The target is the CRISPR-associated endoribonuclease Cas2 from Chloroflexota, possibly just one domain of it. Its site is mostly helical and mixes nonpolar side chains with positively charged ones.

Target sequence: MNRVIVTYDITDDKARKKISDCCLDYGLDRHQFSVFSGLLKPIHLRALAKALEPLTETGQVLIIQIAADDWEKRIEIGARP

We start from an 80-residue minibinder: MDVEEDEGEIIFSLPKDASPKEYMRAADKMLEFLERNGFSESSADEIAEVALEALSSGRYTVKLSASDDGVEITIRPKKS

Folding the sequences together gives this model.
């Protein structure tokens, strides 16, 4: 499994809602309004990316894969989800 | 998701509006089938990617058939 972060900046409200719903349906956790993360198998990550492609007409989606060691070093400041 | 499984074969179909959860389960079953039939994790991933792509439109059934010679992917239009 790969640790991933999905972040997006999408102007259209309907597309933004679909992106967030899609992230949740793939088992990702919301970390911020437009930031999700979680563990995905490679095939699930590629499927997610493909599902998000048509939702990017009014902005962009960024998906970052994170090595386990680097993820463990993350710093979280503020309230926990 | 309809899955039919037999010795060395597994058949998938998904509705056109299959949920992400159904899509993920189909992918997991493809990987499980391929790995138990002797494919490495990386080979199973590559083969499942091809099969899942064909399945994603909801317009096709996809069969995986494993044998000593490898795996065959059969893609057929769904009958309406």
């Amino acid at each position: 499994m790969n640790r991933v972060i999905v972040t997006y900046d999408i102007t259209d409200d309907k597309a933004r809602k679909k992106i967030s719903d899609c992230c949740l349906d793939y088992g990702l956790d919301r970390h911020q309004f437009s930031v999700f993360s979680g563990l995905l198998k490679p095939i699930h990550l590629r499927a997610l990316a493909k599902a998000l492609e048509p939702l990017t007409e009014t902005g962009q989606v960024l998906i970052i894969q994170i090595a386990a060691d680097d993820w463990e070093k993350r710093i979280e400041i503020g309230a926990r989800p | 998701m309809d899955v039919e499984e037999d010795e060395g074969e597994i058949i998938f179909s998904l509705p056109k509006d299959a949920s992400p959860k159904e899509y993920m389960r189909a992918a997991d079953k493809m990987l499980e089938f391929l790995e138990r039939n002797g494919f490495s994790e990386s080979s199973a991933d590559e083969i499942a990617e091809v099969a899942l792509e064909a399945l994603s439109s909801g317009r096709y059934t996809v069969k995986l058939s494993a044998s000593d010679d490898g795996v065959e992917i059969t893609i057929r239009p769904k009958k309406s």

All structures and outcomes here are computed, so experiments might tell a different story.

The site includes the target's Tyr26, a stretch from Lys41 through Pro42 and Ile43 to His44, and then Arg46, Ala47 and Lys50. The binder's first helix faces Tyr26, Lys41, Ile43 and His44, while its second faces Ile43, Arg46 and Lys50. Every substitution is made in the binder, on the best design so far.

## Trial 1: positions 23 and 28

Tyr23Ala with Asp28Ser is predicted to be deleterious. Before, Tyr23 grazes the target's Tyr26, and Asp28 forms a salt bridge with its Lys41 and a hydrogen bond with His44. The variant has no reliable pose, and we cannot separate the effects of the two truncations.

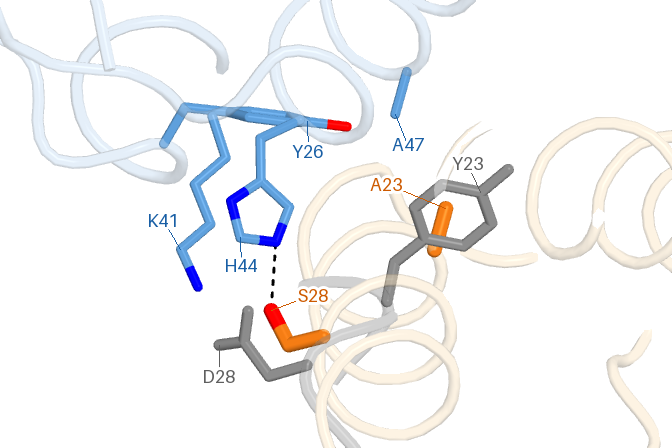
Asp28Ser and Tyr23Ala near target Tyr26, Lys41 and His44, with old side chains gray, new ones orange and target residues blue. In every panel, a dashed line is a polar contact in that particular model; the text follows the consensus of the predictions, so the two can differ.

## Trial 2: position 20

Pro20Tyr is expected to hurt. Proline rests against the target's Asp25 and Tyr26, but with tyrosine the binder cannot be placed with confidence. Perhaps the large ring fits poorly where the compact one sits.

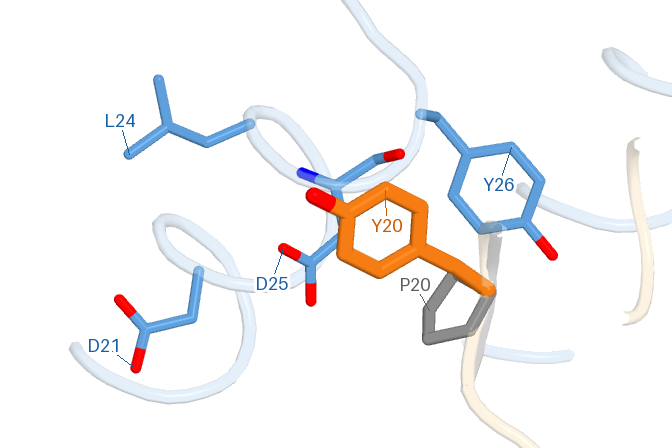
Pro20Tyr overlaid on the earlier pose, near target Asp25 and Tyr26.

## Trial 3: positions 27, 48 and 53

With Ala27Lys, Ala48Met and Glu53Tyr, predicted affinity is lower. Both alanines lie by the target's Ile43, and Glu53 pairs with its Lys50. No clear binding mode remains, which could reflect crowding, the missing charge pair, or both.

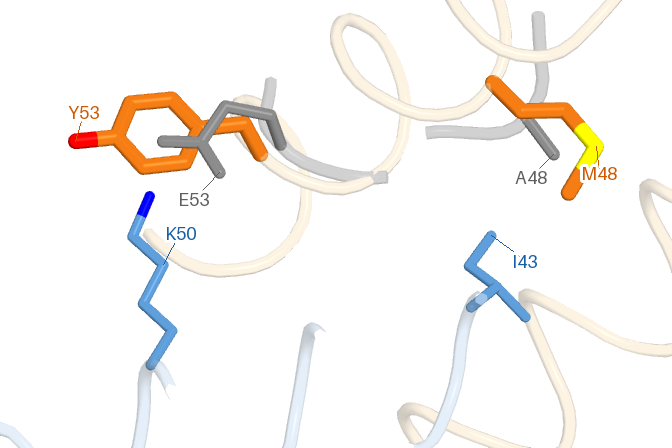
Glu53Tyr and Ala48Met overlaid on the earlier pose, with target Ile43 and Lys50.

## Trial 4: position 53

Glu53Phe alone is predicted to destabilize the complex. Phenylalanine cannot make the glutamate's salt bridge to target Lys50, and the pose becomes uncertain. This suggests that an acid suits this basic patch better than a ring does.

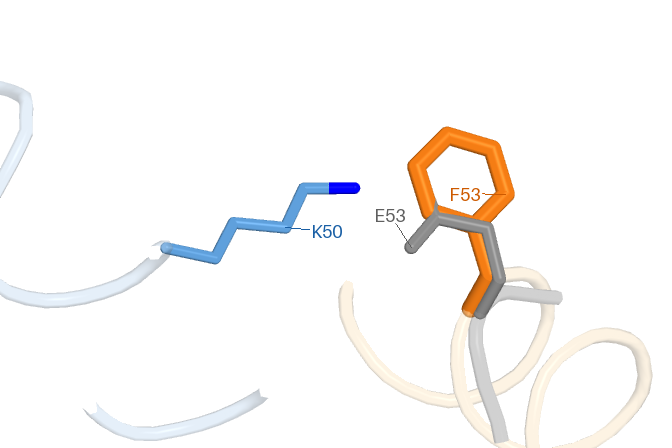
Glu53Phe overlaid on the earlier pose, beside target Lys50.

## Trial 5: positions 27 and 53

Ala27Asn and Glu53Trp together are expected to hurt. A polar group replaces the methyl against target Ile43, and the acid facing Lys50 is removed again. Either might explain why no convincing pose emerges.

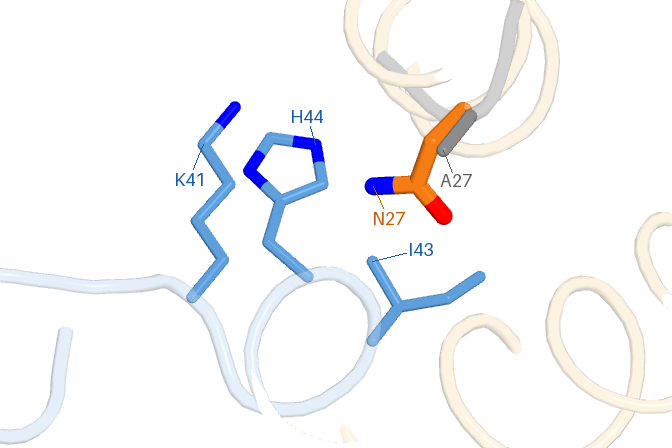
Ala27Asn overlaid on the earlier pose, near target Lys41, Ile43 and His44.

## Trial 6: positions 24, 27 and 28

Met24Asn, Ala27Leu and Asp28Tyr lower the predicted affinity. The original residues hold the first helix against the target's Tyr26, Lys41, Ile43 and His44. With all three replaced, the placement is unreliable and the cause unresolved.

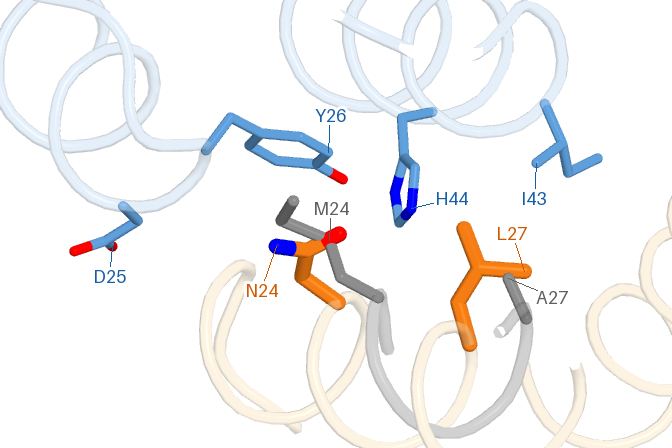
Met24Asn and Ala27Leu, with target Tyr26, Ile43 and His44.

## Trial 7: positions 20, 31 and 49

The combination of Pro20Arg, Leu31Ala and Glu49Phe is predicted to be deleterious. It replaces the proline on target Asp25 and Tyr26, shortens a leucine that brushes Lys41 and Ile43, and removes a salt bridge to Arg46. The binder finds no dependable position, so we keep the starting design.

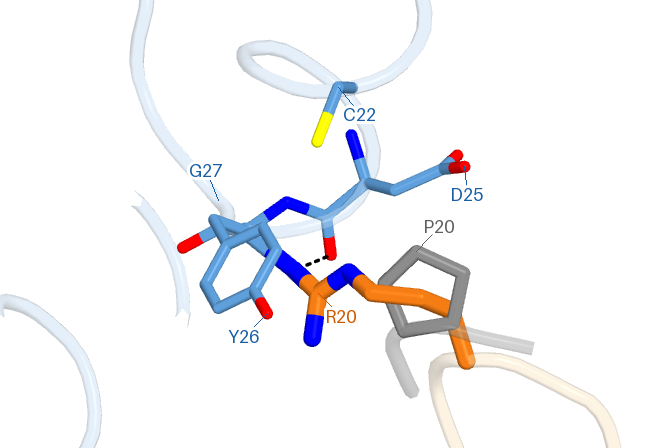
Pro20Arg near target Cys22, Asp25 and Tyr26.

## Trial 8: positions 28 and 52

Asp28Ser with Leu52Phe is predicted to stabilize the complex greatly. Ser28 keeps the hydrogen bond to target His44 but gives up the salt bridge to Lys41. Where Leu52 reaches only Ile43, Phe52 also covers Arg46 and Ala47.

The first helix adjusts too: Pro20 trades its old packing for the target's Ala51 and a backbone hydrogen bond to Tyr26, and Tyr23 meets Lys50. The ring's broader coverage plausibly helps, especially as Asp28Ser also appears in trial 1, but neither substitution is tested alone. Both carry forward.

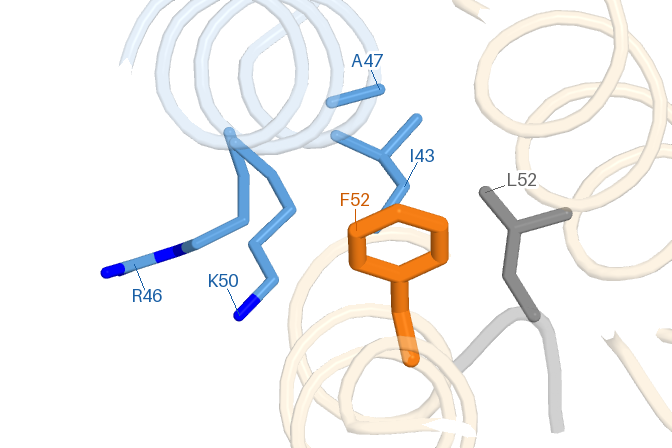
Leu52Phe with target Ile43, Arg46, Ala47 and Lys50.

## Trial 9: positions 24 and 27

Predicted affinity is much lower with Met24Tyr and Ala27Tyr. Met24 lies against the target's Asp25 and Tyr26, and Ala27 against Ile43. The variant has no trustworthy pose, perhaps because two rings overfill this face of the helix.

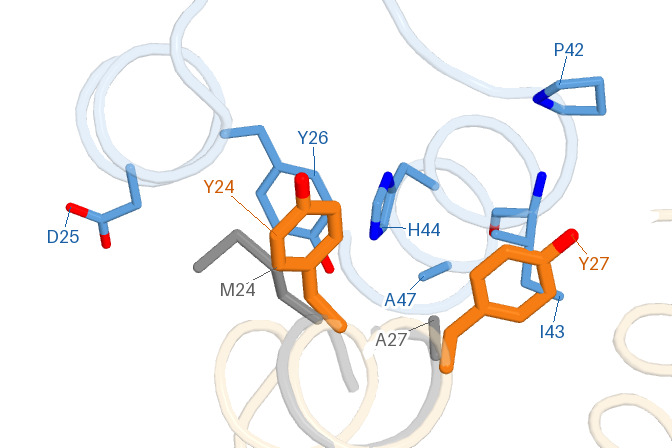
Ala27Tyr and Met24Tyr overlaid on the earlier pose, near target Tyr26, Ile43 and His44.

## Trial 10: positions 41, 45 and 56

Glu41Asp, Asp45Phe and Ser56Glu are expected to hurt. The binder's shortened residue 41 loses its salt bridge to target Lys41 and touches Pro42 instead. Phe45 adds packing on target Arg46, and Glu56 pairs with Lys50, but sits close to the binder's own Glu53. Phe52 also leaves target Ile43. Repulsion and lost packing may outweigh the new contacts.

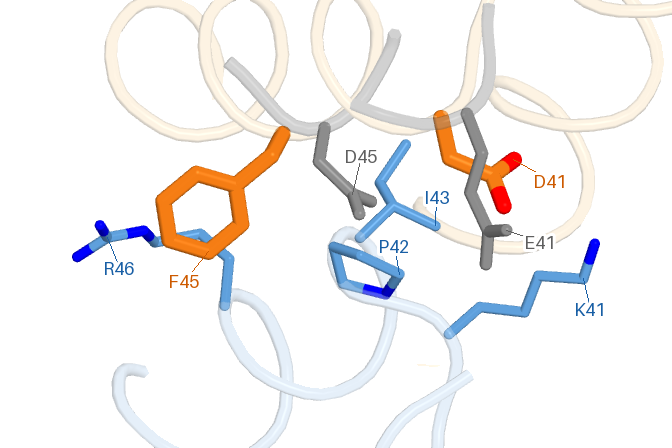
Asp45Phe and Glu41Asp near target Lys41, Pro42 and Arg46, with the old binder overlaid on the new pose.

## Trial 11: positions 27 and 49

Ala27Leu with Glu49Lys is predicted to be strongly deleterious. Both original residues touch target Ile43, and Glu49 pairs with Arg46. The pose is no longer credible; added bulk and a positive charge facing arginine are both suspects.

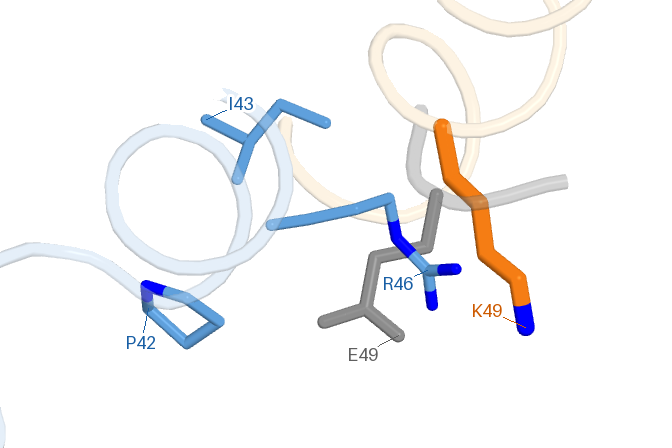
Glu49Lys with target Pro42, Ile43 and Arg46.

## Trial 12: positions 48 and 52

Ala48Ile and Phe52Leu are expected to hurt badly. One enlarges a side chain against target Ile43, and the other removes the ring spanning Ile43, Arg46 and Ala47. No firm placement survives, which fits a role for Phe52 without isolating it.

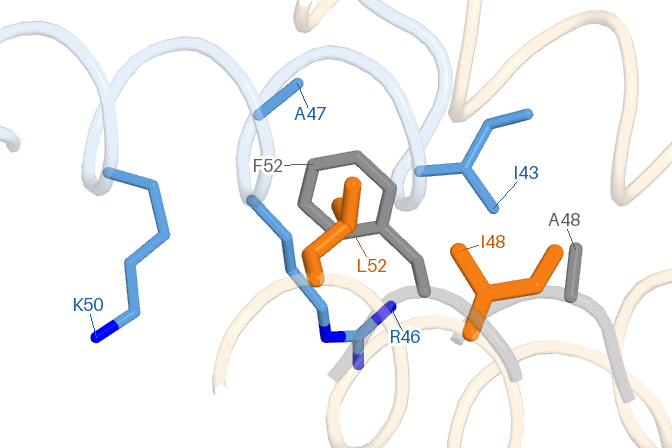
Phe52Leu and Ala48Ile, with target Ile43, Arg46 and Ala47.

## Trial 13: position 31

Leu31Glu is predicted to be beneficial. Glutamate keeps the leucine's contact with target Ile43 and adds packing and a salt bridge with Lys41, which the binder's Glu41 releases. A carbon stem with a charged tip seems to suit this mixed spot. That apparently offsets the loss of the Glu49 salt bridge to target Arg46 and of Phe52's contact with Ile43. We carry Glu31 forward.

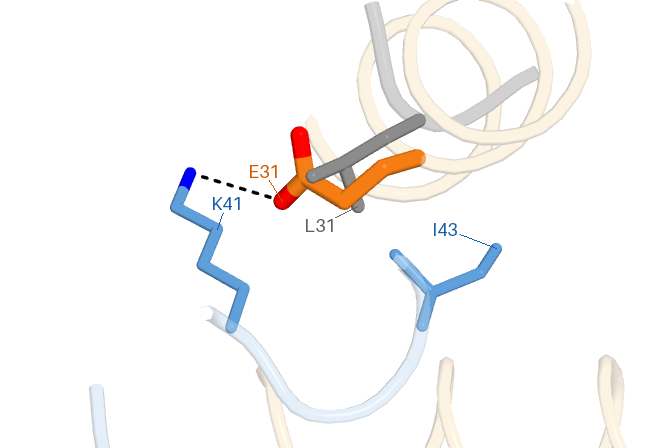
Leu31Glu beside target Lys41 and Ile43.

## Trial 14: positions 27, 45 and 48

Ala27Met, Asp45Glu and Ala48Ser are predicted to destabilize the complex severely. Both alanines sit on target Ile43, while Asp45 touches Pro42 and pairs with Arg46. The variant's pose is unresolved, perhaps because larger or more polar groups fit poorly around Ile43.

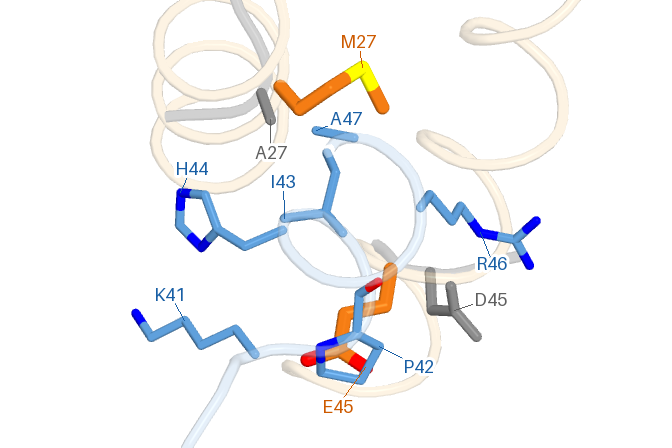
Asp45Glu and Ala27Met overlaid on the earlier pose, near target Pro42, Ile43 and Arg46.

## Trial 15: position 30

With Met30Phe, predicted affinity falls sharply. Both side chains contact target Ile43. Elsewhere, Glu49 regains its salt bridge to target Arg46, and the binder's Glu41 loses a hydrogen bond to the backbone of target Met1. These modest shifts do not explain so large a drop.

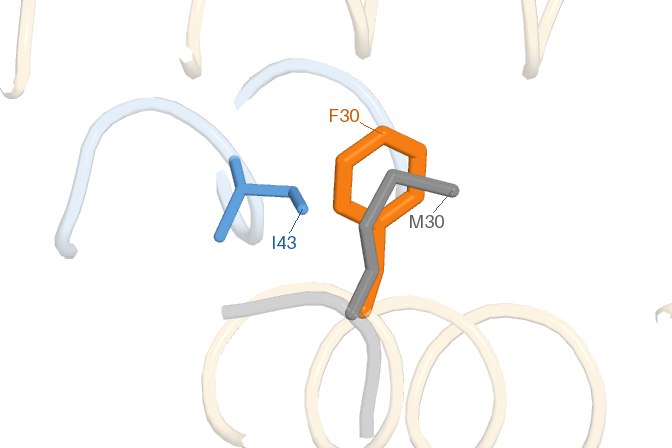
Met30Phe beside target Ile43.

## Trial 16: positions 24, 31 and 49

Met24Leu, Glu31Tyr and Glu49Ile are expected to help. Leu24 keeps the packing and backbone hydrogen bond with target Tyr26 and adds His44. Tyr31 lies on Lys41 and Ile43 without the salt bridge, and residue 49 switches from Arg46 to the nonpolar Pro42 and Ile43.

Phe52 regains target Ile43 and reaches Lys50, while Asp45 hydrogen-bonds to the Ile43 backbone. Although some other contacts lapse, better nonpolar coverage may explain the gain. The credit is shared, and this becomes the best design so far.

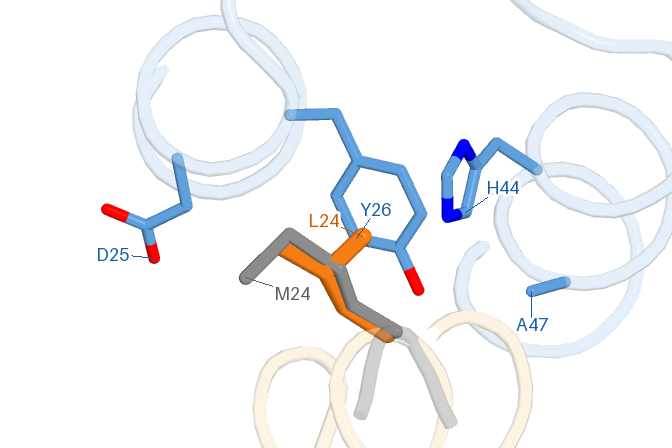
Met24Leu with target Asp25, Tyr26 and His44.

## Trial 17: positions 20, 31 and 45

Predicted affinity is far lower with Pro20Lys, Tyr31Asp and Asp45Glu. Lys20 keeps the target's Cys22 and Tyr26 but loses Ala51. Asp31 pairs with Lys41 but no longer reaches Ile43, and Glu45 lacks the hydrogen bond to the Ile43 backbone. Ile49 slips off Ile43 too. New charge pairs seem unable to replace that close fit.

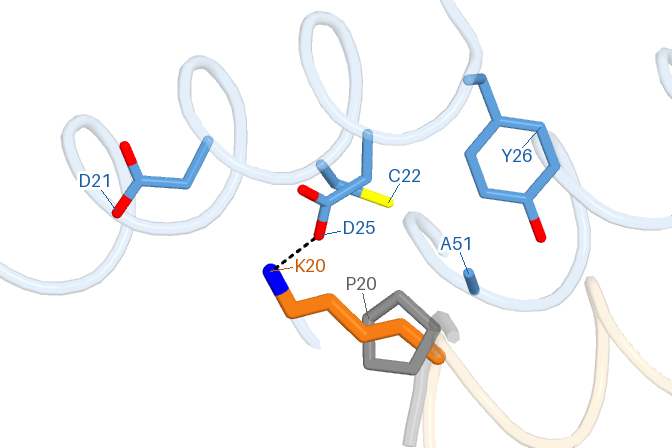
Pro20Lys near target Cys22, Tyr26 and Ala51.

## Trial 18: positions 27, 49 and 53

Ala27Tyr, Ile49Phe and Glu53Trp are predicted to be highly deleterious. Rings replace two smaller side chains on target Ile43 and the acid that now pairs with Arg46. No confident placement results, possibly through crowding and the missing charge.

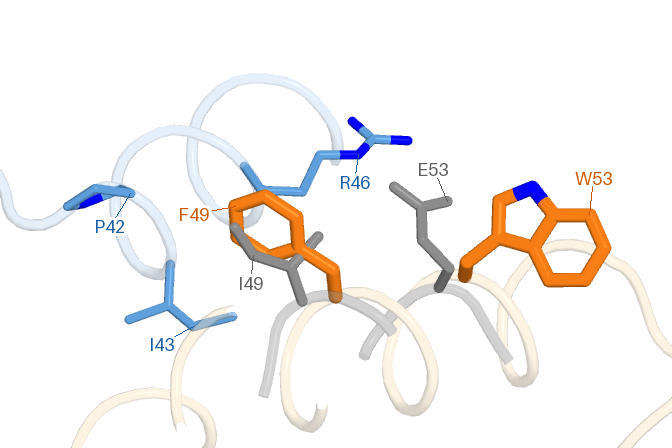
Ile49Phe and Glu53Trp overlaid on the earlier pose, with target Pro42, Ile43 and Arg46.

## Trial 19: positions 24, 27 and 48

Leu24Ile, Ala27Glu and Ala48Arg are expected to hurt considerably. They reshape the side chain on target Tyr26 and His44, and put long, charged groups where alanines meet Ile43. Burying those charges would probably be costly, and the pose is again uncertain.

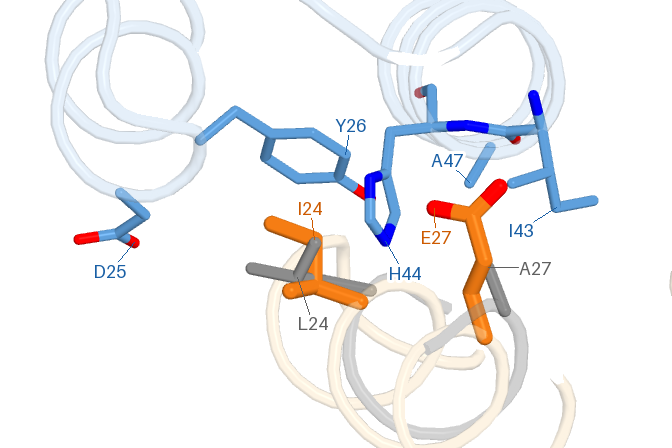
Leu24Ile and Ala27Glu overlaid on the earlier pose, near target Tyr26, Ile43 and His44.

## What this target wants

The best design overall comes from trial 16 and carries Met24Leu, Asp28Ser, Leu31Tyr, Glu49Ile and Leu52Phe. Its modelled interface is confident, and its predicted binding is far better than the starting design's.

Final sequence: MDVEEDEGEIIFSLPKDASPKEYLRAASKMYEFLERNGFSESSADEIAIVAFEALSSGRYTVKLSASDDGVEITIRPKKS

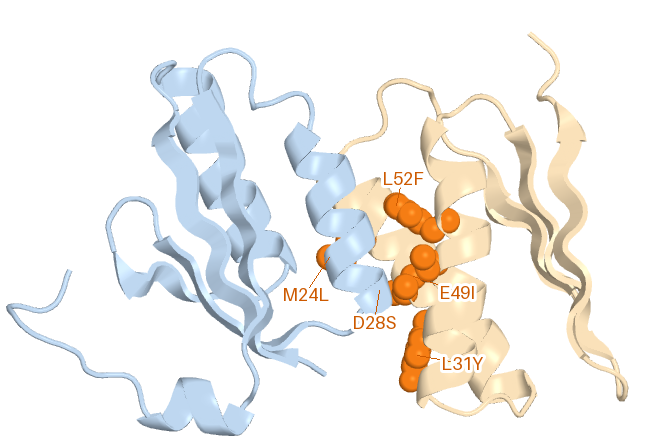
The final complex, with the target pale blue, the binder pale orange and side chains that differ from the start as orange spheres.

The predictions favor a close, largely nonpolar fit around the target's Ile43. The binder supplies alanines at 27 and 48, isoleucine at 49, and a phenylalanine at 52 that extends over Arg46, Ala47 and Lys50. At 31, they favor a side chain that reaches both Lys41 and Ile43, as glutamate and tyrosine do.

Around that center, the favored design has Pro20 and Leu24 at the target's Tyr26, Ser28 hydrogen-bonded to His44, Asp45 bonded to the Ile43 backbone, and an acid at 53 facing the basic patch. Several of these residues arrive in groups, so their individual worth is uncertain.

The predictions argue against aromatic rings at 20, 30 and 53, and against enlarging Ala27 or replacing Ala48, although those alanines only ever change alongside other residues. They also give little reason to add a salt bridge at the expense of the fit around the target's Ile43.